Student: The target is a bacterial CBS domain-containing protein: MLVKDVMIRDAVTVTRSTNLRELLDIFTKFHTSPLLPVVDNNRVFLGAITLKNVIEPFCSIPSHMMRTVKYASGGGFMINELQYINIPPDSATLFLIDDLYSKKIITVQEDDTISSAEQTMDLNRIGTLPVLKGPVFSGMLTKFDIVIGILKEKGII

The starting minibinder is: MSEEYREKIKENIRELKKRADESGDPGMAFLAQIVALMAIETMYYTTPGMTYEEAKEEIMEILES

Predicted complex (target, then binder):
């Protein structure tokens, strides 16, 4: 069973020319801070962005509260994080994500086995991976997809 | 989008429920319930604009069919 057999193929992506307003509109449709792949015009994978990447440059949270926000972020505290954002309301369409996204992102290839992808998730303590075909973004892989792949390999489904 | 993935989630749950029903094994029925809970969460987080109750309803309809 390969990653491409179970992965999300229709995942939402953004580009370096995506502005902050567009990015925040995408984030408000998800109930957590998803990992959004950043691609170029040829769908070459450039990196990924989360709400944390947006918040950190514009956030004035006191250091003692930063520990509280970090501990609670796994519980879906996106609304609390938004309280500390200081972005002028009329500038969001002018600000691009080009300098905000993370370039050092752990990925897997679509031809990798689900076993090797599961090991990558466990070793790095992450639950979602961008999937590539060479340098090109191909999809997203979740822990649920790993479970489905294991069940299929065992003939359970 | 995520419509293809949403339907793929449901198809996998249908197959798991079918196998659990055919087996008559309580362990398989329990596995189907656990995997269905994961499916609800996954659908909720991966389908833009979907509420938790919508995801739960779609998956539970399969288990109750």
């Amino acid at each position: 069973m390969l990653v491409k057999d179970v992965m999300i193929r229709d995942a939402v992506t953004v580009t370096r020319s995506t502005n902050l307003r567009e990015l925040l509109d995408i984030f408000t449709k998800f109930h957590t801070s998803p990992l959004l792949p950043v691609v170029d015009n040829n769908r070459v994978f450039l990196g990924a962005i989360t709400l944390k990447n947006v918040i950190e440059p514009f956030c004035s949270i006191p250091s003692h509260m930063m520990r509280t926000v970090k501990y609670a972020s796994g519980g879906g505290f996106m609304i609390n994080e938004l309280q500390y954002i200081n972005i002028p309301p009329d500038s969001a369409t002018l600000f691009l994500i080009d300098d905000l996204y993370s370039k050092k992102i752990i990925t897997v290839q679509e031809d990798d086995t689900i076993s090797s992808a599961e090991q990558t998730m466990d070793l790095n303590r992450i639950g979602t991976l961008p999937v590539l075909k060479g340098p090109v973004f191909s999809g997203m892989l979740t822990k649920f997809d790993i479970v489905i792949g294991i069940l299929k390999e065992k003939g359970i489904i | 989008m995520s419509e293809e993935y949403r339907e793929k989630i449901k198809e996998n749950i249908r197959e798991l429920k079918k196998r659990a029903d055919e087996s008559g094994d309580p362990g398989m029925a329990f596995l189907a319930q656990i995997v269905a809970l994961m499916a609800i969460e996954t659908m909720y987080y991966t389908t833009p604009g979907m509420t938790y109750e919508e995801a739960k309803e779609e998956i539970m309809e399969i288990l109750e069919s």

Tutor: None of these binders has been made or tested, so every structure and binding effect is a prediction.

Student: The first trial combines Glu4Gln, Leu16Trp and Met28Phe in the binder. Glu4's backbone hydrogen-bonds to the target's Asp10, Leu16 rests on its Ile157, and Met28 on its Ile156. Does predicted binding go up, go down or stay flat?

Tutor: Down, and the variant has no reliable pose. The larger aromatic rings may crowd those isoleucines, but no edit can be singled out.

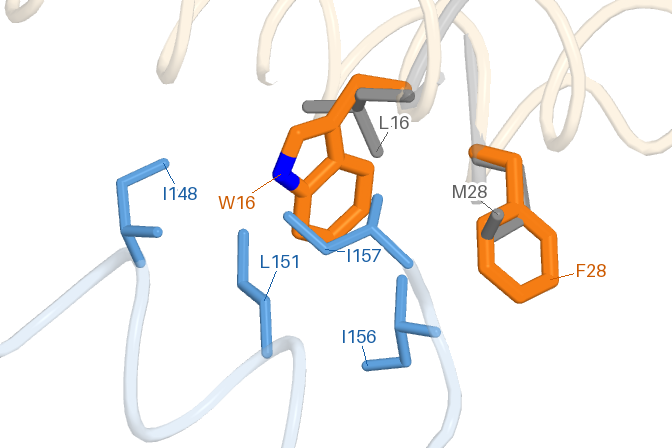
Leu16Trp and Met28Phe overlaid on the earlier pose near target Ile156 and Ile157, with old side chains gray, new ones orange and target residues blue. Each close-up shows one of several predicted models, with close polar atoms joined by dashes; the text follows the consensus of the predictions, so the two can differ.

Student: The binder's Arg19 hydrogen-bonds to the backbone of target Gly155 and lies against Ile157. Does Arg19Glu hurt?

Tutor: Yes, it is predicted to, and the placement becomes uncertain. A likely reason is that glutamate cannot donate a hydrogen bond to a backbone carbonyl.

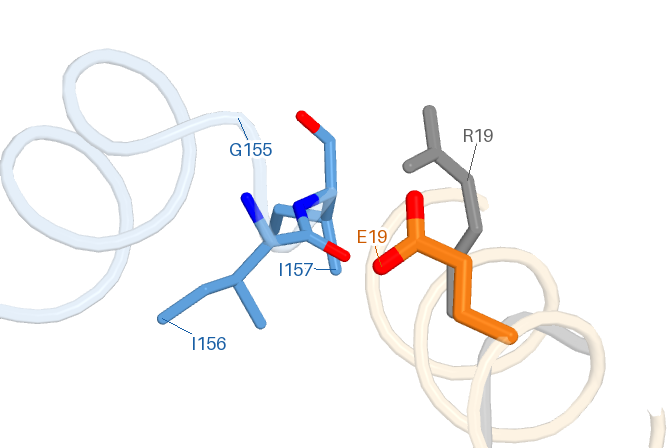
Arg19Glu overlaid on the earlier pose, beside target Gly155, Ile156 and Ile157.

Student: Take Asn12Phe, Met28Leu, Met38His and Ile62Glu. Asn12 touches target Ile148 and hydrogen-bonds to Lys152, Met28 meets Ile156, Met38 covers Phe144 and Val147, and Ile62 has no regular contact. Which binds more tightly, this variant or the best design so far?

Tutor: The best design so far, by prediction. The variant docks ambiguously. Polar histidine may suit that hydrophobic patch poorly, though the other edits could matter too.

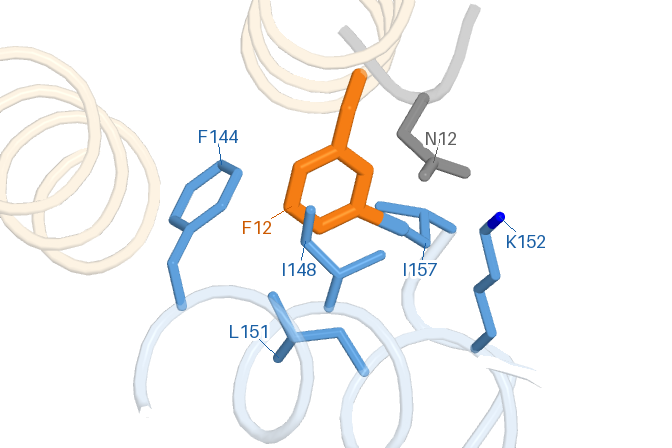
Asn12Phe near target Phe144, Ile148 and Lys152.

Student: The binder's Met1 makes a backbone-to-backbone hydrogen bond with target Asp10. Is Met1Asn up, down or flat?

Tutor: Down in the prediction, with no dependable pose. Asparagine has the same backbone, so that contact does not explain the loss.

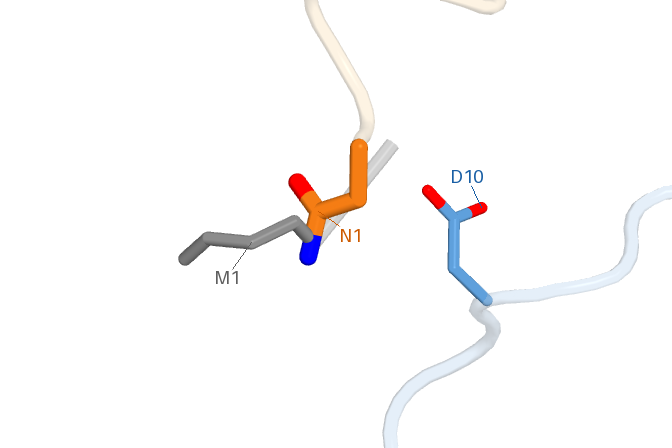
Met1Asn beside target Asp10.

Student: Next come Glu4Thr, Lys8Gln, Val35Ile and Thr42Leu. Glu4 and Lys8 hydrogen-bond to target Asp10 and the Met7 backbone respectively, while Val35 touches Leu151 and Thr42 touches Phe144. Do these edits hurt?

Tutor: Yes, computed binding weakens and the pose is unresolved. Extra bulk at 35 and 42 might disturb the fit, but their effects are mixed with the rest.

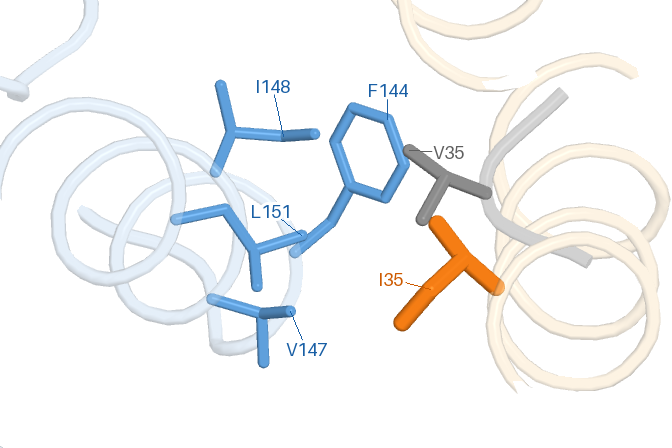
Val35Ile near target Phe144, Val147, Ile148 and Leu151.

Student: Compare Glu3Asp, Tyr5Arg and Leu16Pro with the best design so far. Glu3's backbone bonds to target Asp10, Tyr5 sits against Ile8 and hydrogen-bonds to Asp145, and Leu16 touches Ile157. Which is tighter?

Tutor: The starting design is expected to be, so it stays. The variant has no convincing placement. Proline tends to break helices and arginine removes an aromatic ring, so either could contribute.

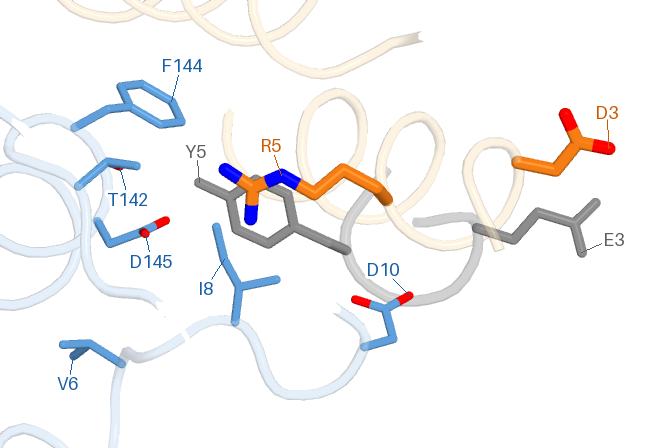
Tyr5Arg and Glu3Asp near target Ile8, Asp10 and Asp145.

Student: The binder's Phe30, in its second helix, has no lasting contact with the target. Is Phe30Lys up, down or flat?

Tutor: Up, by a large predicted margin, and it becomes the best design so far. Lys30 makes no steady contact either. Elsewhere, binder Ile13 now meets target Phe144 and Tyr44 meets Thr32, while Val35 leaves Leu151 and Met50 loses its bond to His31. The effect is probably indirect, perhaps through how the binder's helices settle.

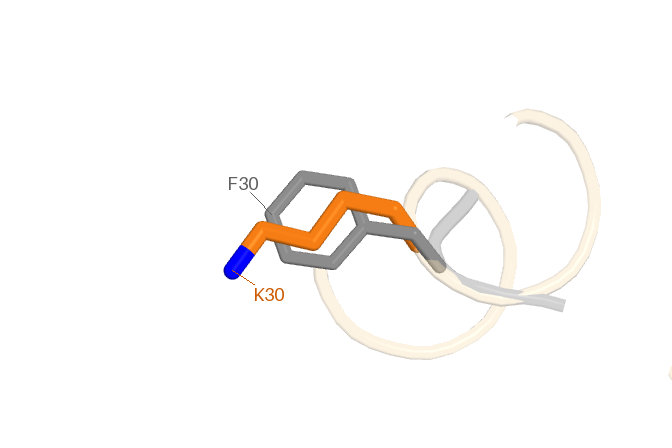
Phe30Lys, with no target residue close enough to draw.

Student: The binder's Arg19 now touches target Ile156 and Ile157 and still bonds to Gly155. Does Arg19Met hurt?

Tutor: Yes, modelled binding falls. Met19 keeps the contact with Ile156 but loses Ile157 and the hydrogen bond. Together with the glutamate result, this suggests the site favors a long hydrogen-bond donor.

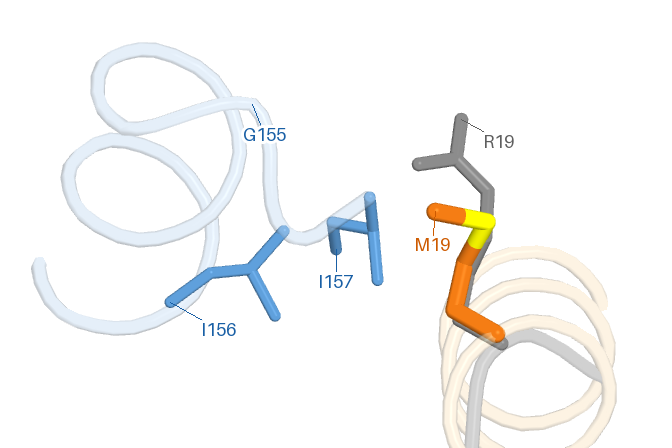
Arg19Met beside target Gly155, Ile156 and Ile157.

Student: The binder's Lys8 hydrogen-bonds to the backbone of target Met7. Which binds more tightly, Lys8Arg or the best design so far?

Tutor: Lys8Arg is predicted to, and it is carried forward. Arg8 makes the same bond, while binder Val35 and Met50 regain their contacts and Tyr44 leaves target Thr32. Arginine may seat the binder a little differently, but the contacts give no clear cause.

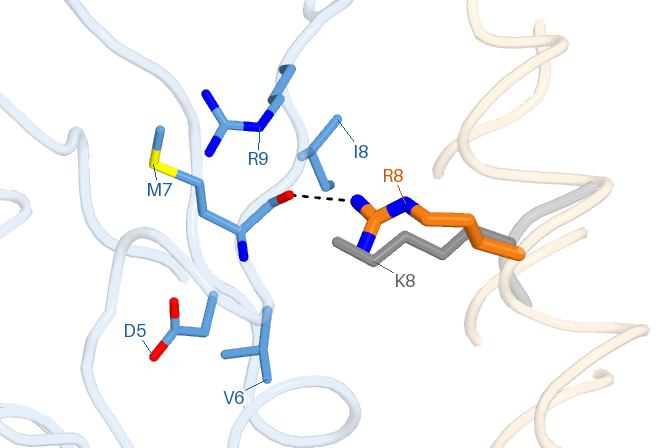
Lys8Arg near target Val6, Met7 and Arg9.

Student: The binder's Asn12 lies against target Ile148. Is Asn12Tyr up, down or flat?

Tutor: Flat in the prediction, so it is not kept. Tyr12 reaches target Phe144 and Lys152 as well as Ile148, and binder Arg8 adds a bond to the Val6 backbone. Broader contact need not bring a gain.

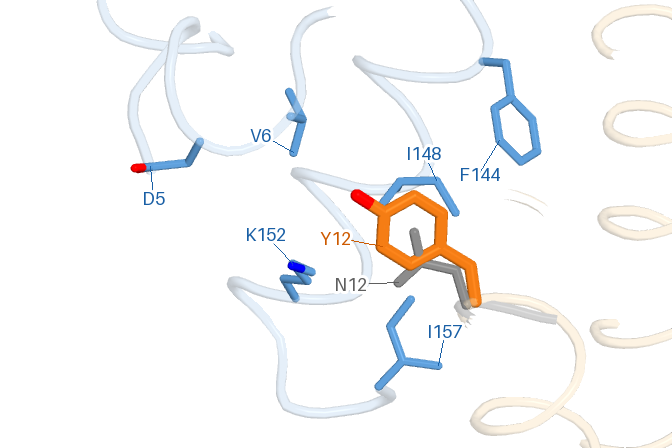
Asn12Tyr near target Phe144, Ile148 and Lys152.

Student: Consider Glu4His, Arg8Pro, Asn12Trp and Pro48Ile. Glu4's backbone bonds to target Asp10, with their negative charges close together. Arg8 bonds to Met7, Asn12 touches Ile148, and Pro48 rests on the target's Lys29 and Phe30. Do these edits hurt?

Tutor: Yes, predicted binding drops sharply, and no trustworthy pose emerges. Proline within the first helix is a plausible cause, though it is not tested alone.

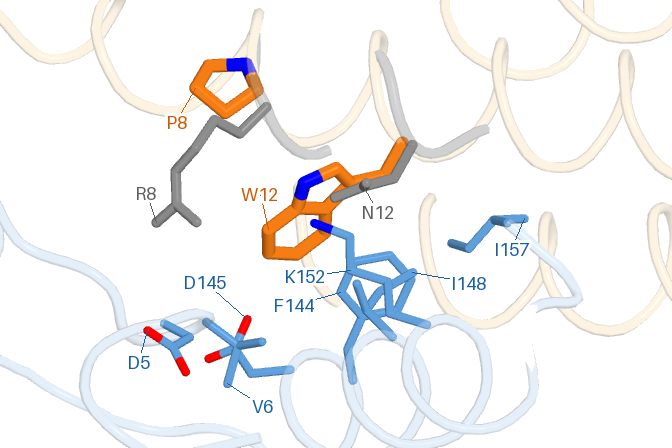
Asn12Trp and Arg8Pro overlaid on the earlier pose, near target Val6, Phe144 and Ile148.

Student: Arg8Gln also replaces the binder residue bonded to target Met7. Which is tighter, this variant or the best design so far?

Tutor: The best design so far, as modelled. Gln8 only grazes Met7, probably because it is too short to keep the hydrogen bond. That may cost binding when nothing else compensates.

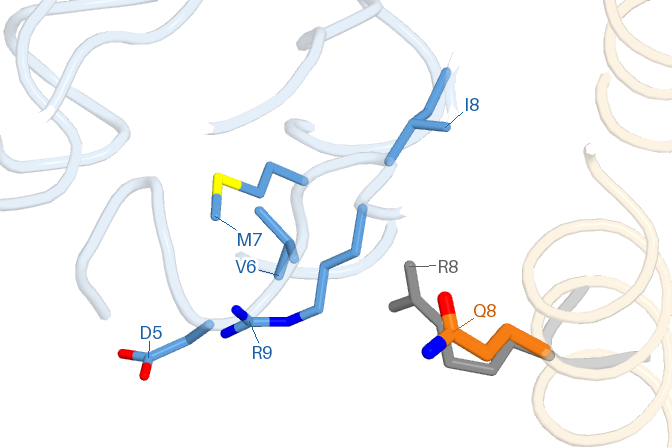
Arg8Gln near target Val6, Met7 and Arg9.

Student: The binder's Glu61, in the third helix, has no consistent target contact. Is Glu61Ala up, down or flat?

Tutor: Predicted binding is flat, and the edit is not kept. Ala61 also stays off the target, and alanine suits a helix, so presumably little changes.

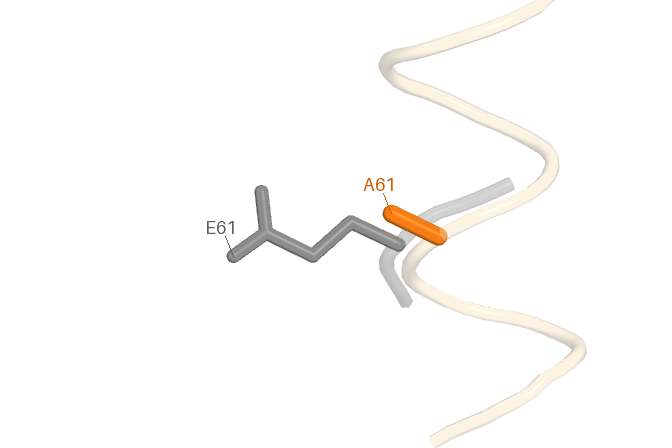
Glu61Ala, with no target residue within drawing range.

Student: Now take Asn12Tyr, Glu15Gln, Leu37Gln and Thr47Ile. Asn12 touches target Ile148 and Glu15 touches Ile157, while Leu37 and Thr47 have no steady partner there. Does this set hurt?

Tutor: No, it is predicted to help, and all four edits are carried forward. Tyr12 spans target Ile148, Lys152 and Ile157, Gln15 stays on Ile157, and binder Arg8 gains a bond to the Val6 backbone. Gln37 and Ile47 remain out of regular contact. Since Asn12Tyr alone is flat, the gain seems to need at least one of the other edits.

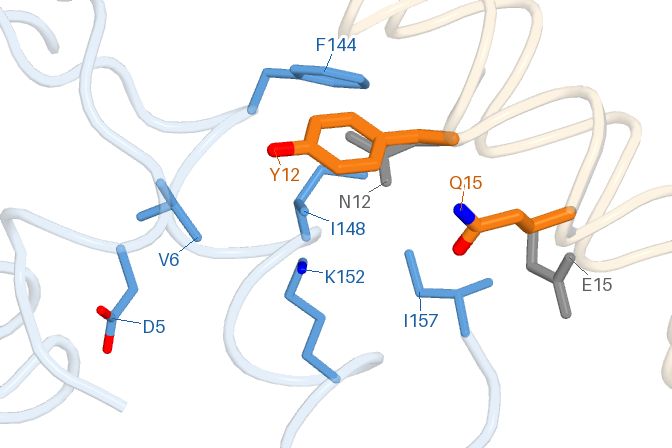
Asn12Tyr and Glu15Gln near target Ile148, Lys152 and Ile157.

Student: Compare Tyr12Val, Pro26Glu and Met38Lys with the best design so far. Tyr12 has those contacts, Pro26 makes no steady one, and Met38 covers target Phe144 and Val147. Which is tighter?

Tutor: The best design so far, by a wide computed margin. Val12 loses target Lys152, Lys38 loses Val147, and Glu26 gains no partner. Binder Glu4 also loses a salt bridge to target Arg9. A charge against the hydrophobic patch could be costly, which would fit the earlier histidine variant, but neither edit at 38 is isolated.

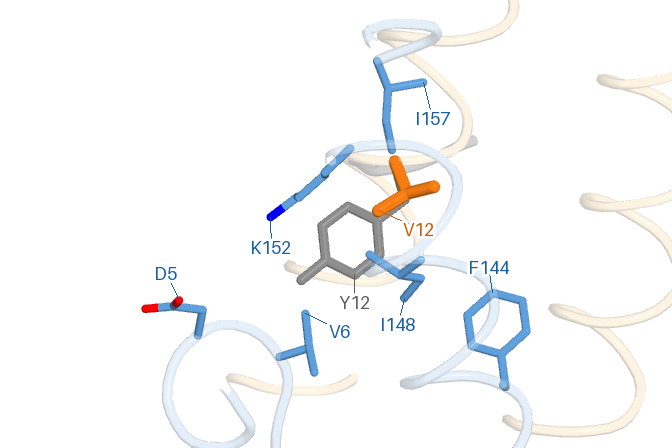
Tyr12Val near target Ile148, Lys152 and Ile157.

Student: What about Arg8Tyr, Gln15Glu and Leu16Met? Arg8 bonds to the backbones of target Val6 and Met7, though it sits near the positive Arg9. Gln15 and Leu16 both touch Ile157. Up, down or flat?

Tutor: Far down, in the prediction. Tyr8 rests on target Val6 and bonds to the Asp5 backbone, Glu15 hardly reaches Ile157, and Met16 adds Leu151. Binder Val35 loses Leu151, and Glu4 loses its salt bridge. Met16 may displace Val35, but the cause remains uncertain.

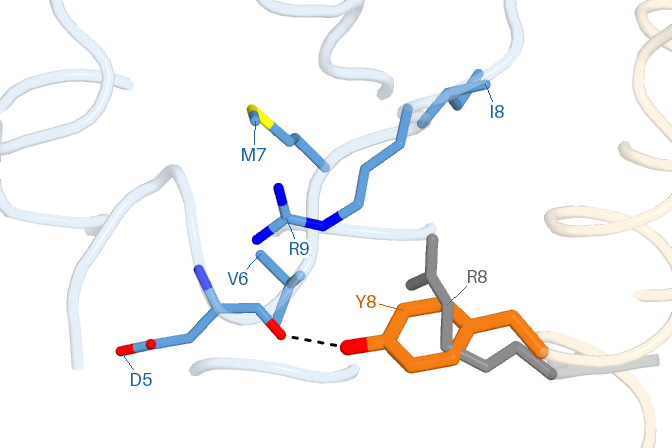
Arg8Tyr near target Asp5, Val6 and Met7.

Student: Take Ser2Tyr, Arg8Leu and Thr51Asn. Ser2's backbone bonds to target Asp10, Arg8 bonds to Val6 and Met7, and Thr51 just brushes His31. Do these edits hurt?

Tutor: No, predicted binding improves, and they are kept. Tyr2 bonds to target Asp10 through its backbone, lies against Ile8, Ala11 and Val12, and hydrogen-bonds to the Val12 backbone. Leu8 and Asn51 have no stable contact, and binder Glu4 loses its salt bridge. Tyrosine's added grip may outweigh those losses, though no variant separates the edits. Arg8's bonds are evidently dispensable in this combination.

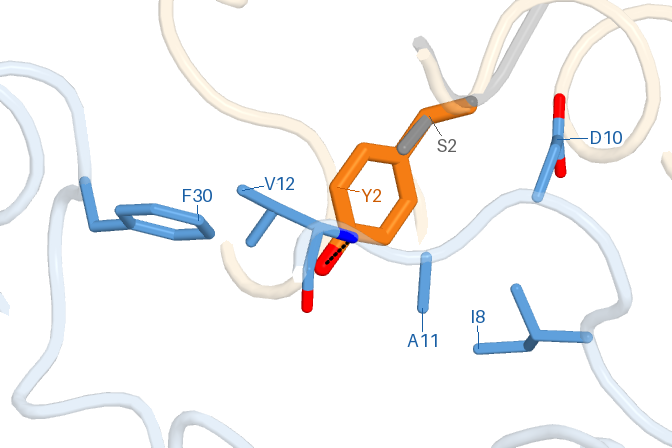
Ser2Tyr near target Ile8, Asp10, Ala11 and Val12.

Student: Which design is best overall?

Tutor: That last one, predicted to bind far better than the start, with a confidently modelled interface. It carries Ser2Tyr, Lys8Leu, Asn12Tyr, Glu15Gln, Phe30Lys, Leu37Gln, Thr47Ile and Thr51Asn: MYEEYRELIKEYIRQLKKRADESGDPGMAKLAQIVAQMAIETMYYTIPGMNYEEAKEEIMEILES

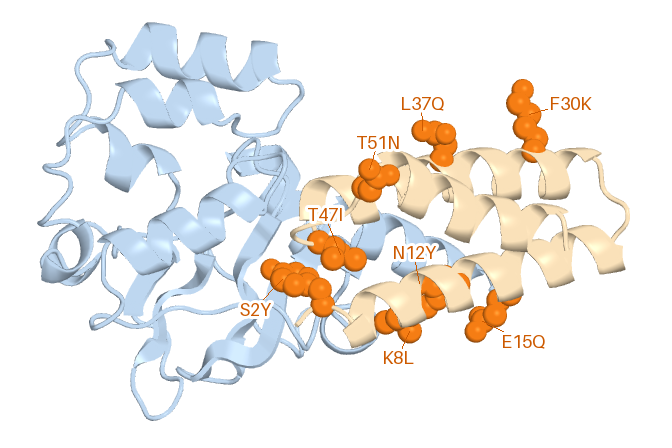
The final complex, with the target pale blue, the binder pale orange and side chains that differ from the start as orange spheres.

Student: What does this target want from a binder?

Tutor: The predictions favor a hydrophobic face on the target's helix from Phe144 to Leu151, supplied by binder Ile9, Tyr12, Val35, Met38, Ala39 and Thr42. Binder Gln15, Leu16, Met28 and Leu31 cover the target's terminal Ile156 and Ile157, where a long donor, Arg19, bonds to the backbone.

At one edge, the binder's opening residues offer backbone hydrogen bonds to target Asp10, while Tyr2 and Tyr5 combine ring packing with polar bonds. At another, binder Tyr44, Tyr45 and the loop from Pro48 to Met50 hold the target's Lys29 to Thr32. Away from the interface, lysine is strongly favored over phenylalanine at binder position 30.

The predictions argue against glutamate or methionine at binder position 19, and against glutamine alone replacing arginine at 8. More tentatively, since these come only in combinations, they disfavor proline in the first helix, polar or charged residues at 38, and large aromatics at 16 and 28.